# Designing a minibinder for an Imm42 family immunity protein

The target is an Imm42 family immunity protein from Psychrobacter, possibly a single domain of it.

Target sequence: MQYTMNEDKTFGFQWDVDSRSNGFIYGIVQIIIGDKIYPTSLPSENHYTLTTIFGNLKSSFDEKLYCGEYNNQDFGEKKFDIEKYNNSQLDNVLYIGTSYMGSGVSESFDLDSLLLCMGYSDNIERLFYSFDYGESFSEIRYPKGTVESVIRALPTYKDLESFII

Starting binder: GEELRPLDPYELENFISLASFKAEMRAGSLKEIIEIKKSVKKLAEKLKPEDIKIPKDEGVPDYVTDEVVDAFEEMLKKNQ

Co-folded model of the target and the binder:
């Protein structure tokens, strides 16, 4: 089991490589947010496409996909509440792309219900997360740069390849 | 090649992951992203490897074109 974590281990990913096929590297991955681990248990099959999942997570910061409009201001201390505005566009809230993470064709575990959004407030990163398709969100706060630097430190294809003999 | 083959189950999962991410990137709101995630799960339960075909001598690329994302979005709408 490999770890890509912040210094105090309150945000990050634990993962392991299983195999490579057709230029993709497969394995397991769980996100760690505070004292929570998602998914809470691993499937018996190691079918997560690590190269795609990590690529999508990293791409979120390069493409800067906002849940609403970007107006060059921090989200600040505004309330994160997608129900307040019916067609909620959360200006300056970054969507962190949690792609399809499970096998919807054969698996009983629901790994696709994870949502991650992030906003800045001065020297704070506010991470908003859901494990239930956005029906409920929780917030955890980190020093600025924590979430982004951990995601950017996720293994590249070349790094993952080194775990395959 | 001009010959087509179906995806295998692993290739199908990877295709769904790539296409769904691009569909989410096109969304204009978090609420739309949530709807896409739910629709993708329903489509993934019904989608079979033989429904997606690629050239016989090629693997699944590590990116999807706008045309492929358009077709994927049409499949999502029809599966509503």
């Amino acid at each position: 089991m490999q770890y890509t974590m912040n210094e105090d281990k309150t945000f990050g990913f634990q993962w392991d490589v299983d195999s490579r096929s057709n230029g993709f590297i497969y394995g397991i991955v769980q996100i760690i947010i505070g004292d929570k681990i998602y998914p809470t248990s691993l499937p018996s099959e190691n079918h997560y496409t690590l190269t795609t999942i990590f690529g999508n997570l990293k791409s979120s910061f390069d493409e800067k996909l906002y849940c609403g409009e970007y107006n060059n201001q921090d989200f600040g201390e505004k309330k994160f509440d997608i129900e307040k505005y019916n067609n909620s566009q959360l200006d300056n809230v970054l969507y962190i792309g949690t792609s399809y993470m499970g096998s919807g064709v054969s698996e009983s575990f629901d790994l696709d219900s994870l949502l991650l959004c992030m906003g800045y407030s001065d020297n704070i990163e506010r991470l908003f997360y859901s494990f239930d398709y956005g029906e409920s969100f929780s917030e955890i706060r980190y020093p600025k740069g924590t979430v982004e630097s951990v995601i950017r430190a996720l293994p590249t294809y070349k790094d993952l390849e080194s775990f395959i003999i | 090649g001009e010959e087509l083959r179906p995806l295998d189950p692993y290739e199908l999962e990877n295709f769904i992951s790539l296409a769904s991410f691009k569909a989410e990137m096109r969304a204009g709101s978090l609420k739309e992203i949530i709807e896409i995630k739910k629709s993708v799960k329903k489509l993934a339960e019904k989608l079979k490897p033989e429904d997606i075909k690629i050239p016989k001598d090629e693997g699944v690329p590590d990116y999807v074109t706008d045309e492929v994302v358009d077709a994927f979005e049409e499949m999502l709408k029809k599966n509503q």

All structures and binding outcomes here are predictions, with no measured affinities behind them.

## 1. Position 33

What does methionine in place of Ile33 do in the binder's second helix?

Prediction: Affinity holds steady. Methionine keeps isoleucine's contact with the target's Tyr95 and also reaches its Leu65. Either hydrophobic side chain seems adequate, and Ile33 stays.

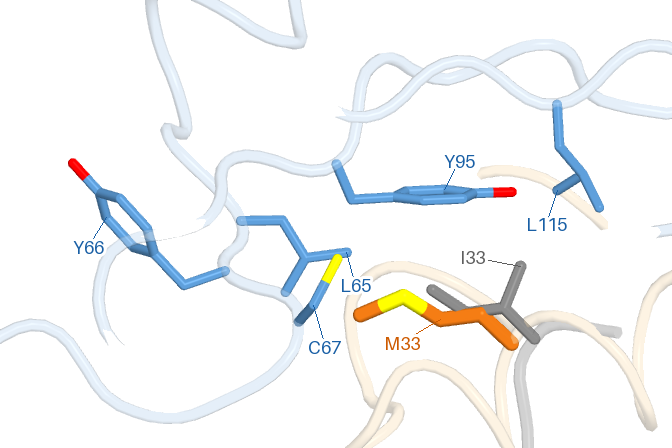
Methionine in place of Ile33 near the target's Leu65 and Tyr95, with the old side chain gray, the new one orange and target residues blue. In every panel, a dashed line is a polar contact in that particular model; the text goes by what most predictions agree on, which may be fewer bonds.

## 2. Positions 45 and 62

What follows from alanine in place of both Glu45, in the second helix, and Asp62, in a binder loop?

Prediction: Little changes in affinity. Neither position touches the target consistently before or after, which probably makes these charges dispensable. The variant is set aside.

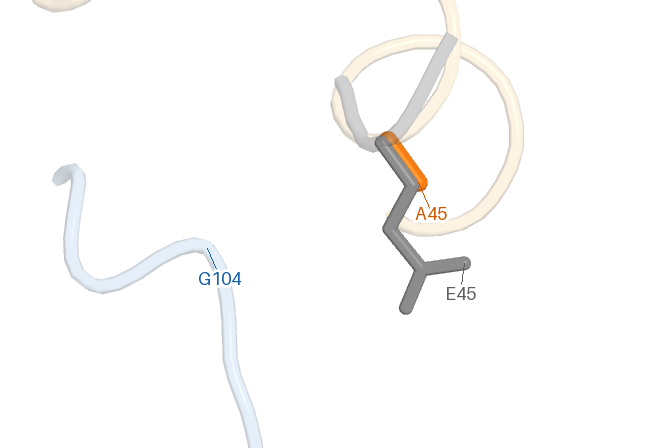
Alanine in place of Glu45, shown with the target's Gly104.

## 3. Positions 12 and 17

How does the binder fare with methionine in place of Leu12 and asparagine in place of Ser17, both in its first helix?

Prediction: Affinity stays about level. Position 12 has no lasting target contact. Ser17 hydrogen-bonds to the target's Ser99 and Tyr100 backbone, while asparagine bonds to its Asn56 instead, perhaps an even trade. Neither replacement is kept.

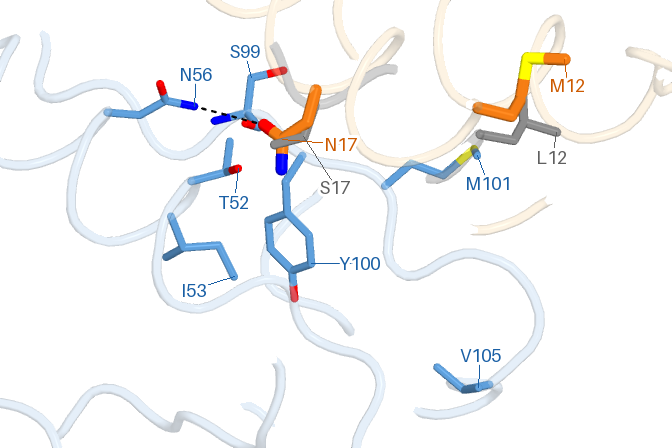
Asparagine in place of Ser17 and methionine in place of Leu12, with the target's Thr52, Asn56, Ser99 and Tyr100.

## 4. Positions 14 and 31

What about isoleucine in place of Asn14 in the first helix, with tyrosine in place of Lys31 in the second?

Prediction: Affinity is essentially unchanged. Isoleucine still lies against the target's Phe24 and Thr49 but cannot make asparagine's hydrogen bond to Thr52. Tyrosine rests on the target's Asn86, which lysine only grazes. The starting design remains the best design so far.

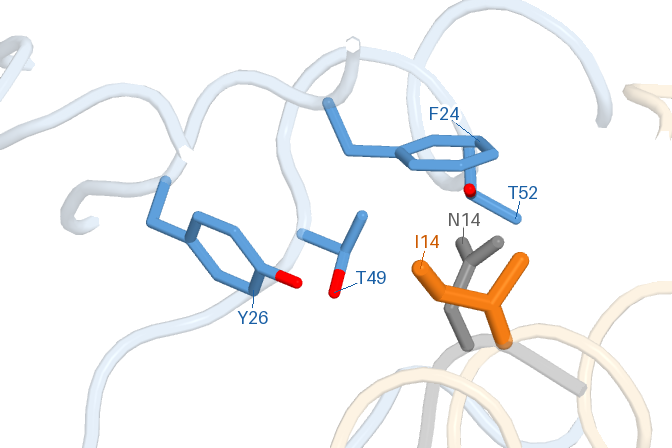
Isoleucine in place of Asn14 beside the target's Phe24, Thr49 and Thr52.

## 5. Positions 30 and 34

How does the second helix take phenylalanine in place of Leu30 and tryptophan in place of Ile34?

Prediction: Affinity falls. Leu30 sits among the target's Cys67, Phe80, Ile82, Cys117 and Phe137. Phenylalanine retains only Cys67 of these, meeting Tyr85 and Tyr95 instead. Tryptophan keeps isoleucine's contact with the target's Leu115 and adds Tyr133. The rings may be too bulky, though either replacement could be responsible, and both are dropped.

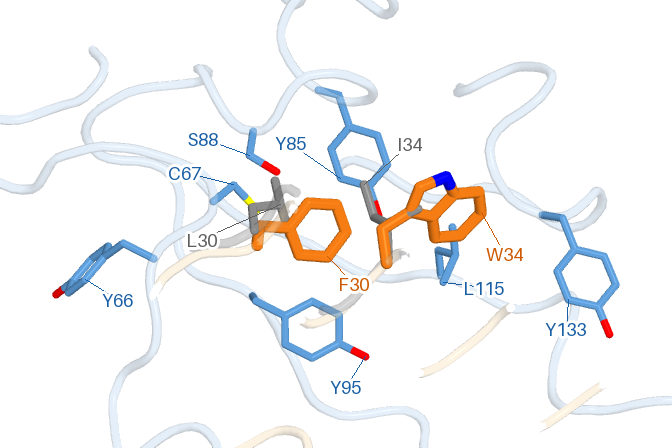
Phenylalanine in place of Leu30 and tryptophan in place of Ile34 near the target's Tyr85, Tyr95, Leu115 and Tyr133, with the old binder laid onto the new pose.

## 6. Position 30

What happens with glutamine in place of Leu30 alone?

Prediction: Affinity falls steeply, and the binder cannot be placed on the target with confidence. Leucine occupies a hydrophobic pocket, where a polar amide would probably shed water without finding hydrogen-bond partners. Leu30 stays.

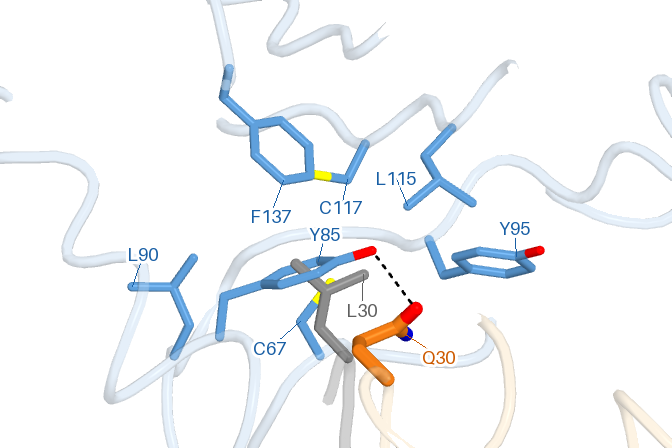
Glutamine in place of Leu30, shown with the target's Cys67, Leu115, Cys117 and Phe137.

## 7. Positions 14 and 24

Where do serine in place of Asn14 and lysine in place of Glu24, both in the first helix, leave the binder?

Prediction: This variant's affinity falls. Serine touches the target's Phe24 but loses Thr49 and Thr52. Lysine gives up glutamate's hydrogen bond and packing with the target's Tyr95, bonding to the Thr98 backbone instead. The two effects are not separated, and neither replacement is kept.

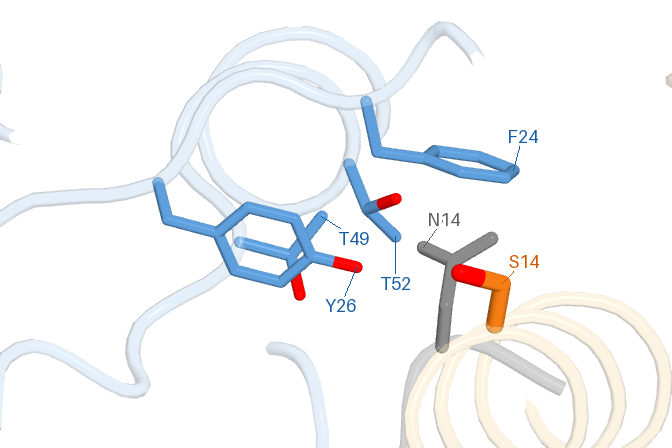
Serine in place of Asn14 near the target's Phe24, Thr49 and Thr52.

## 8. Position 14

What does the binder make of glycine in place of Asn14?

Prediction: Affinity hardly moves. Glycine only brushes the target's Phe24, Thr49 and Thr52, while the binder's Tyr10 gains a backbone hydrogen bond to the target's Tyr26. The asparagine side chain seems dispensable, which casts suspicion on Lys24 in the previous variant. With nothing gained, Asn14 remains.

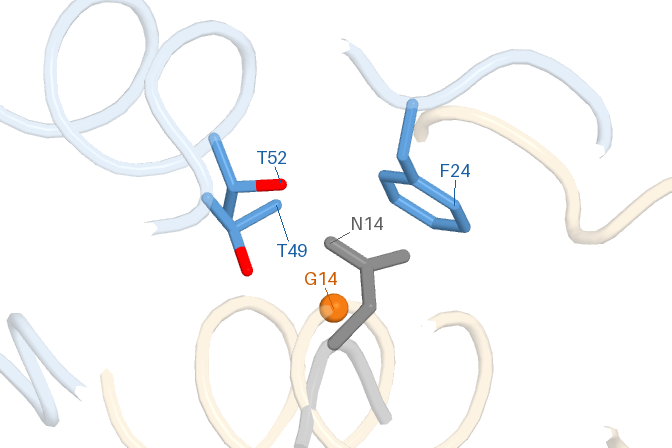
Glycine in place of Asn14 opposite the target's Phe24, Thr49 and Thr52.

## 9. Position 11

Does valine in place of Glu11, early in the first helix, change anything?

Prediction: No clear shift in affinity appears. Valine sits against the target's Asn22, which glutamate scarcely reaches. A small nonpolar contact with a polar loop residue probably offers little, and the replacement is left behind.

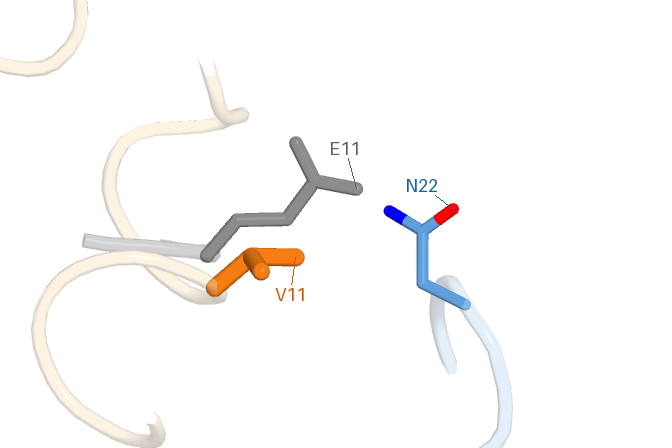
Valine in place of Glu11 beside the target's Asn22.

## 10. Positions 13 and 14

What comes of tyrosine in place of Glu13 and glutamine in place of Asn14, neighbors in the first helix?

Prediction: Affinity remains much the same. Tyrosine trades glutamate's hydrogen bonds to the target's Ser103 for packing against Ser103 and Tyr100. Glutamine keeps only the contact with the target's Phe24. This stretch appears tolerant, and the starting design stands.

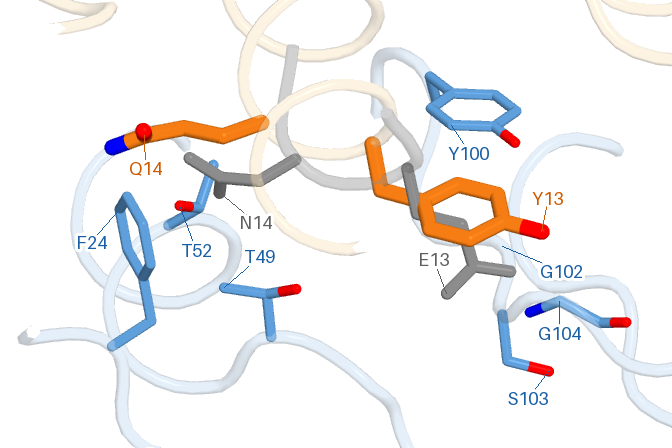
Tyrosine in place of Glu13 and glutamine in place of Asn14, with the target's Phe24, Tyr100 and Ser103.

## 11. Positions 17 and 47

How do proline in place of Ser17, in the first helix, and tyrosine in place of Leu47, in a binder loop, work out?

Prediction: Affinity falls with this pair. Proline touches the target's Thr52 and Tyr100 but loses serine's hydrogen bonds. Position 47 stays clear of the target. Lacking a backbone NH, proline may disrupt the helix, although its effect is not isolated. Both are discarded.

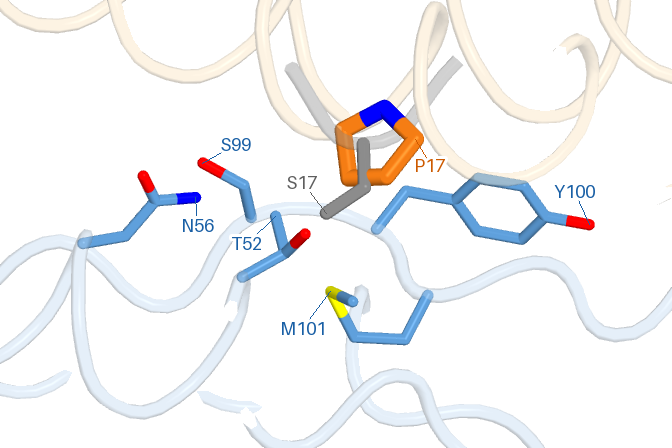
Proline in place of Ser17 near the target's Thr52, Ser99 and Tyr100.

## 12. Positions 17 and 21

What results from alanine in place of Ser17 and histidine in place of Phe21, a turn apart in the first helix?

Prediction: Affinity rises. Alanine gives up serine's hydrogen bonds but stays against the target's Tyr100, and its backbone bonds to Asn56. Phenylalanine lies over the target's Asn56, Ser59 and Gly97; histidine keeps the Asn56 contact and hydrogen-bonds to Ser59. A polar ring plausibly suits this polar patch, and alanine favors helices, but the credit cannot be divided. This variant becomes the best design so far.

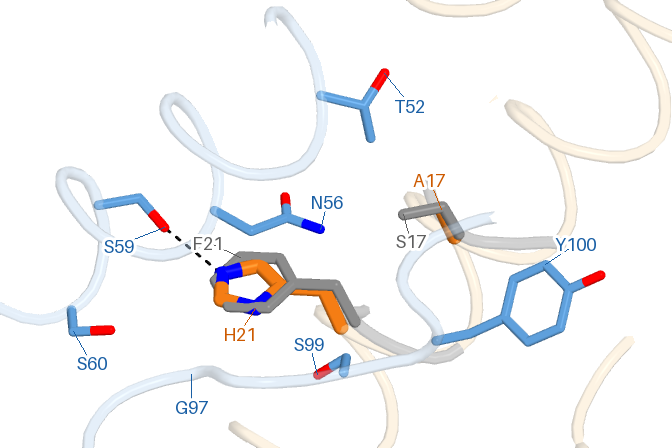
Histidine in place of Phe21 and alanine in place of Ser17, with the target's Asn56, Ser59 and Tyr100.

## 13. Positions 16 and 30

What is the effect of tyrosine in place of both Ile16, in the first helix, and Leu30, in the second?

Prediction: Affinity falls sharply. Position 16 touches the target's Tyr100 either way. The binder's Tyr30 gains contacts, including a hydrogen bond to the target's Tyr95 backbone, but leaves Phe80 and Phe137. Given the earlier variants, poor fit in leucine's pocket is the likelier cause. Neither tyrosine is kept.

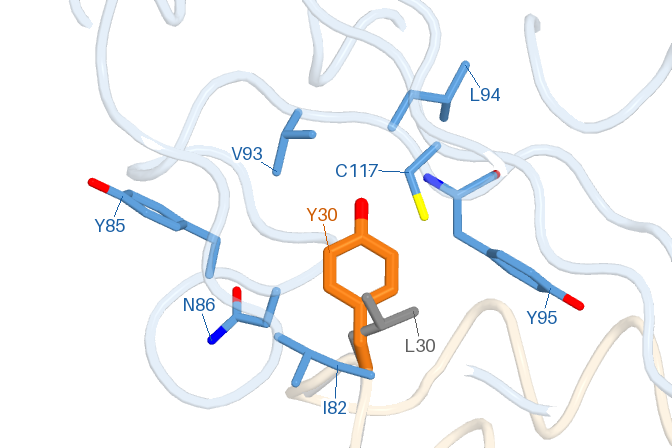
Tyrosine in place of Leu30 among the target's Ile82, Tyr85, Tyr95 and Cys117.

## 14. Position 24

How does aspartate in place of Glu24 serve the first helix?

Prediction: Affinity falls. In the best design so far, glutamate touches and hydrogen-bonds to the target's Tyr95 and Ser99, and aspartate does likewise, so these contacts do not explain the result. The shorter side chain may pull the binder out of position, since its Ala17 and Lys37 lose hydrogen bonds to the target's Asn56 and Thr98, respectively. Glu24 stays.

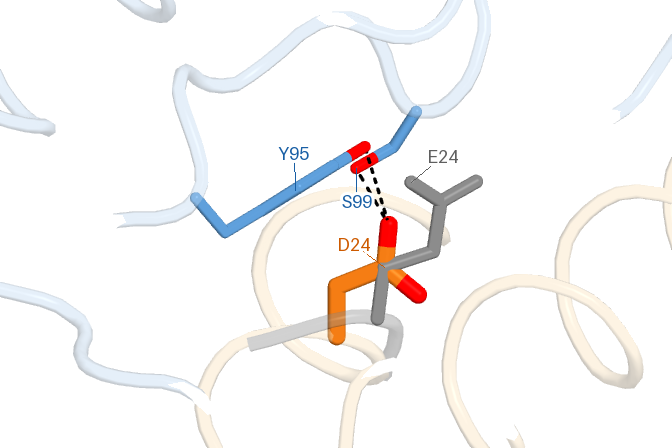
Aspartate in place of Glu24 beside the target's Tyr95 and Ser99.

## 15. Positions 20 and 28

What happens with lysine in place of Ser20, in the first helix, and serine in place of Gly28, in the following loop?

Prediction: The variant's affinity falls. Ser20 hardly meets the target, whereas lysine forms a salt bridge with its Asp112 and bonds to its Tyr100 backbone. However, the binder's Lys37 loses its hydrogen bonds to the target's Thr98, and Glu24 ends up near the like-charged target Asp112. These costs may outweigh the gains. Position 28 makes only glancing contact either way, though losing glycine could strain the loop. Both replacements are dropped.

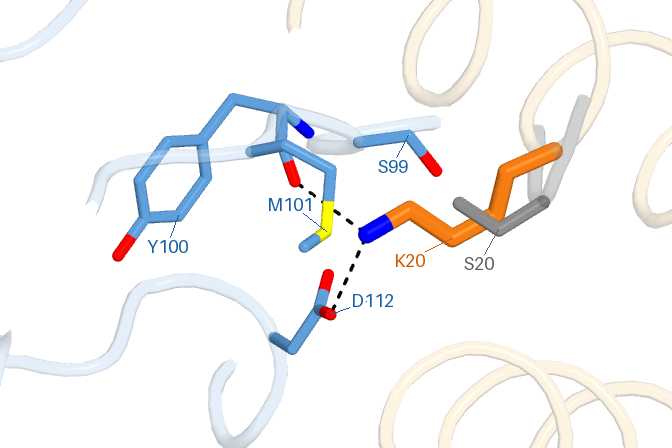
Lysine in place of Ser20 near the target's Ser99, Tyr100 and Asp112.

## 16. Positions 17 and 41

What about threonine in place of Ala17 in the first helix, with asparagine in place of Lys41 in the second?

Prediction: Affinity falls. Threonine bonds to the target's Tyr100 backbone, but alanine's backbone bond to Asn56 disappears. Asparagine exchanges lysine's salt bridge with the target's Asp110 for a hydrogen bond to Tyr133. The lost charge pair or threonine's weaker helix preference could be responsible. Ala17 and Lys41 remain.

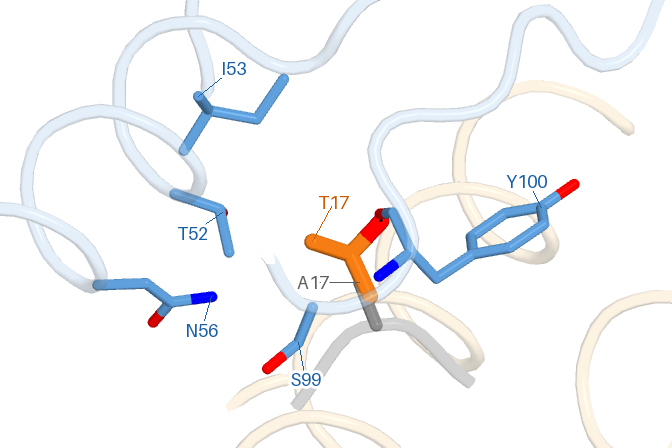
Threonine in place of Ala17 near the target's Thr52, Asn56 and Tyr100.

## 17. Position 40

What does alanine in place of Val40 do in the second helix?

Prediction: Affinity rises. Valine presses against the target's Tyr100, while alanine merely grazes Met101. Elsewhere, the binder's Leu30 gains a backbone hydrogen bond with the target's Tyr85, though Ala17 loses its bond to Asn56. The smaller, helix-favoring residue may let the binder settle more comfortably, but the contacts give no firm explanation. This variant is now the best design so far.

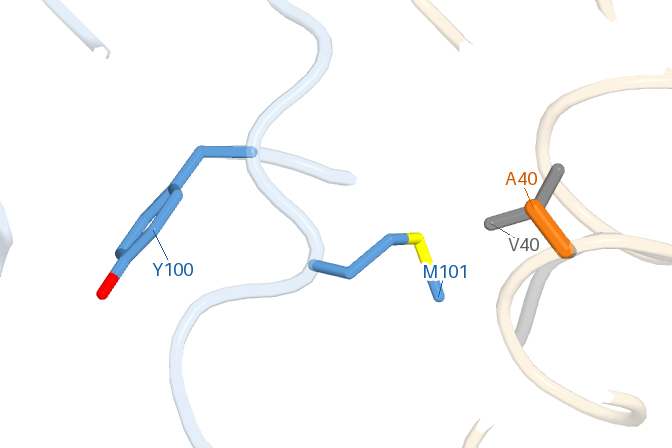
Alanine in place of Val40 near the target's Tyr100 and Met101.

## 18. Positions 14 and 21

How does the first helix fare with aspartate in place of Asn14 and phenylalanine in place of His21?

Prediction: Affinity falls a long way. Aspartate keeps asparagine's contacts and adds a hydrogen bond to the target's Tyr26. Phenylalanine covers the same patch as histidine but cannot bond to the target's Ser59 or Asn56 backbone. That loss suggests histidine matters, although burying a charge at position 14 could also be costly. Neither replacement is kept.

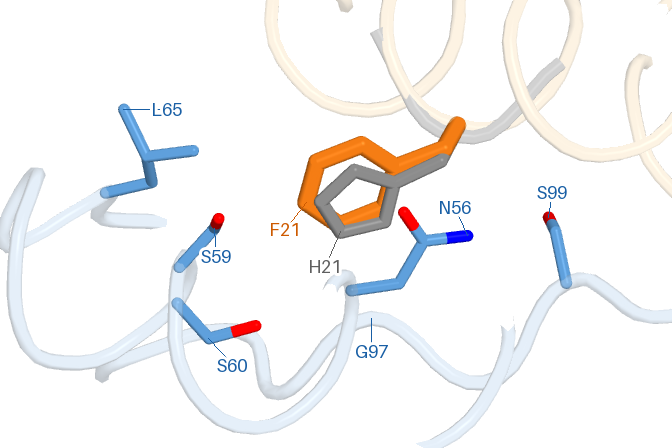
Phenylalanine in place of His21 against the target's Asn56, Ser59 and Gly97.

## What this target asks of a binder

The best design overall is variant 17, which carries alanine in place of Ser17, histidine in place of Phe21 and alanine in place of Val40. Its predicted affinity is far above the starting design's, and its interface is modelled with confidence.

Final binder: GEELRPLDPYELENFIALASHKAEMRAGSLKEIIEIKKSAKKLAEKLKPEDIKIPKDEGVPDYVTDEVVDAFEEMLKKNQ

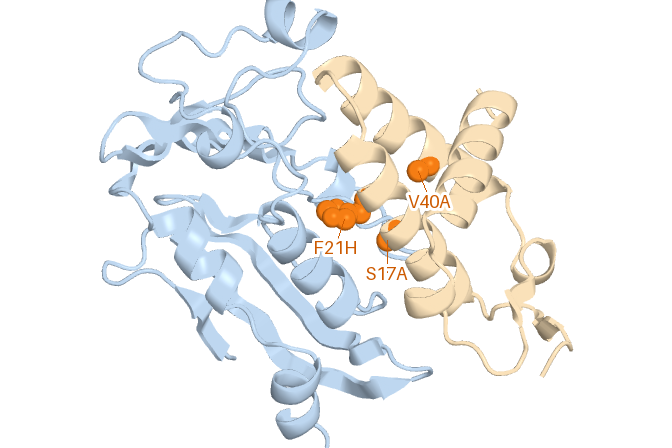
The whole final complex, with the target pale blue, the binder pale orange and the side chains that differ from the start as orange spheres.

The predictions favor leucine at binder position 30, seated finally among the target's Phe80, Tyr85, Leu90 and Phe137. Every variant with a polar or aromatic residue there loses predicted affinity. Nearby, the binder's hydrophobic Ile33 and Ile34 cover the target's Tyr95 and Leu115, while its Lys37 bonds to Thr98 and its Lys41 pairs with Asp110.

In the first helix, they favor the polar ring of His21 against the target's Asn56 and Ser59, and the full length of Glu24 against Tyr95 and Ser99. Alanine is favored at binder position 40 and, with less direct evidence, at 17. Positions 11, 13 and 14 tolerate several replacements without improving.

The predictions argue against aspartate at binder position 24 and, from paired replacements only, against lysine at 20 or 24, proline or threonine at 17, and aspartate at 14 combined with phenylalanine at 21. Added contacts are no guarantee of a gain, particularly when they displace those around the target's hydrophobic pocket or Thr98.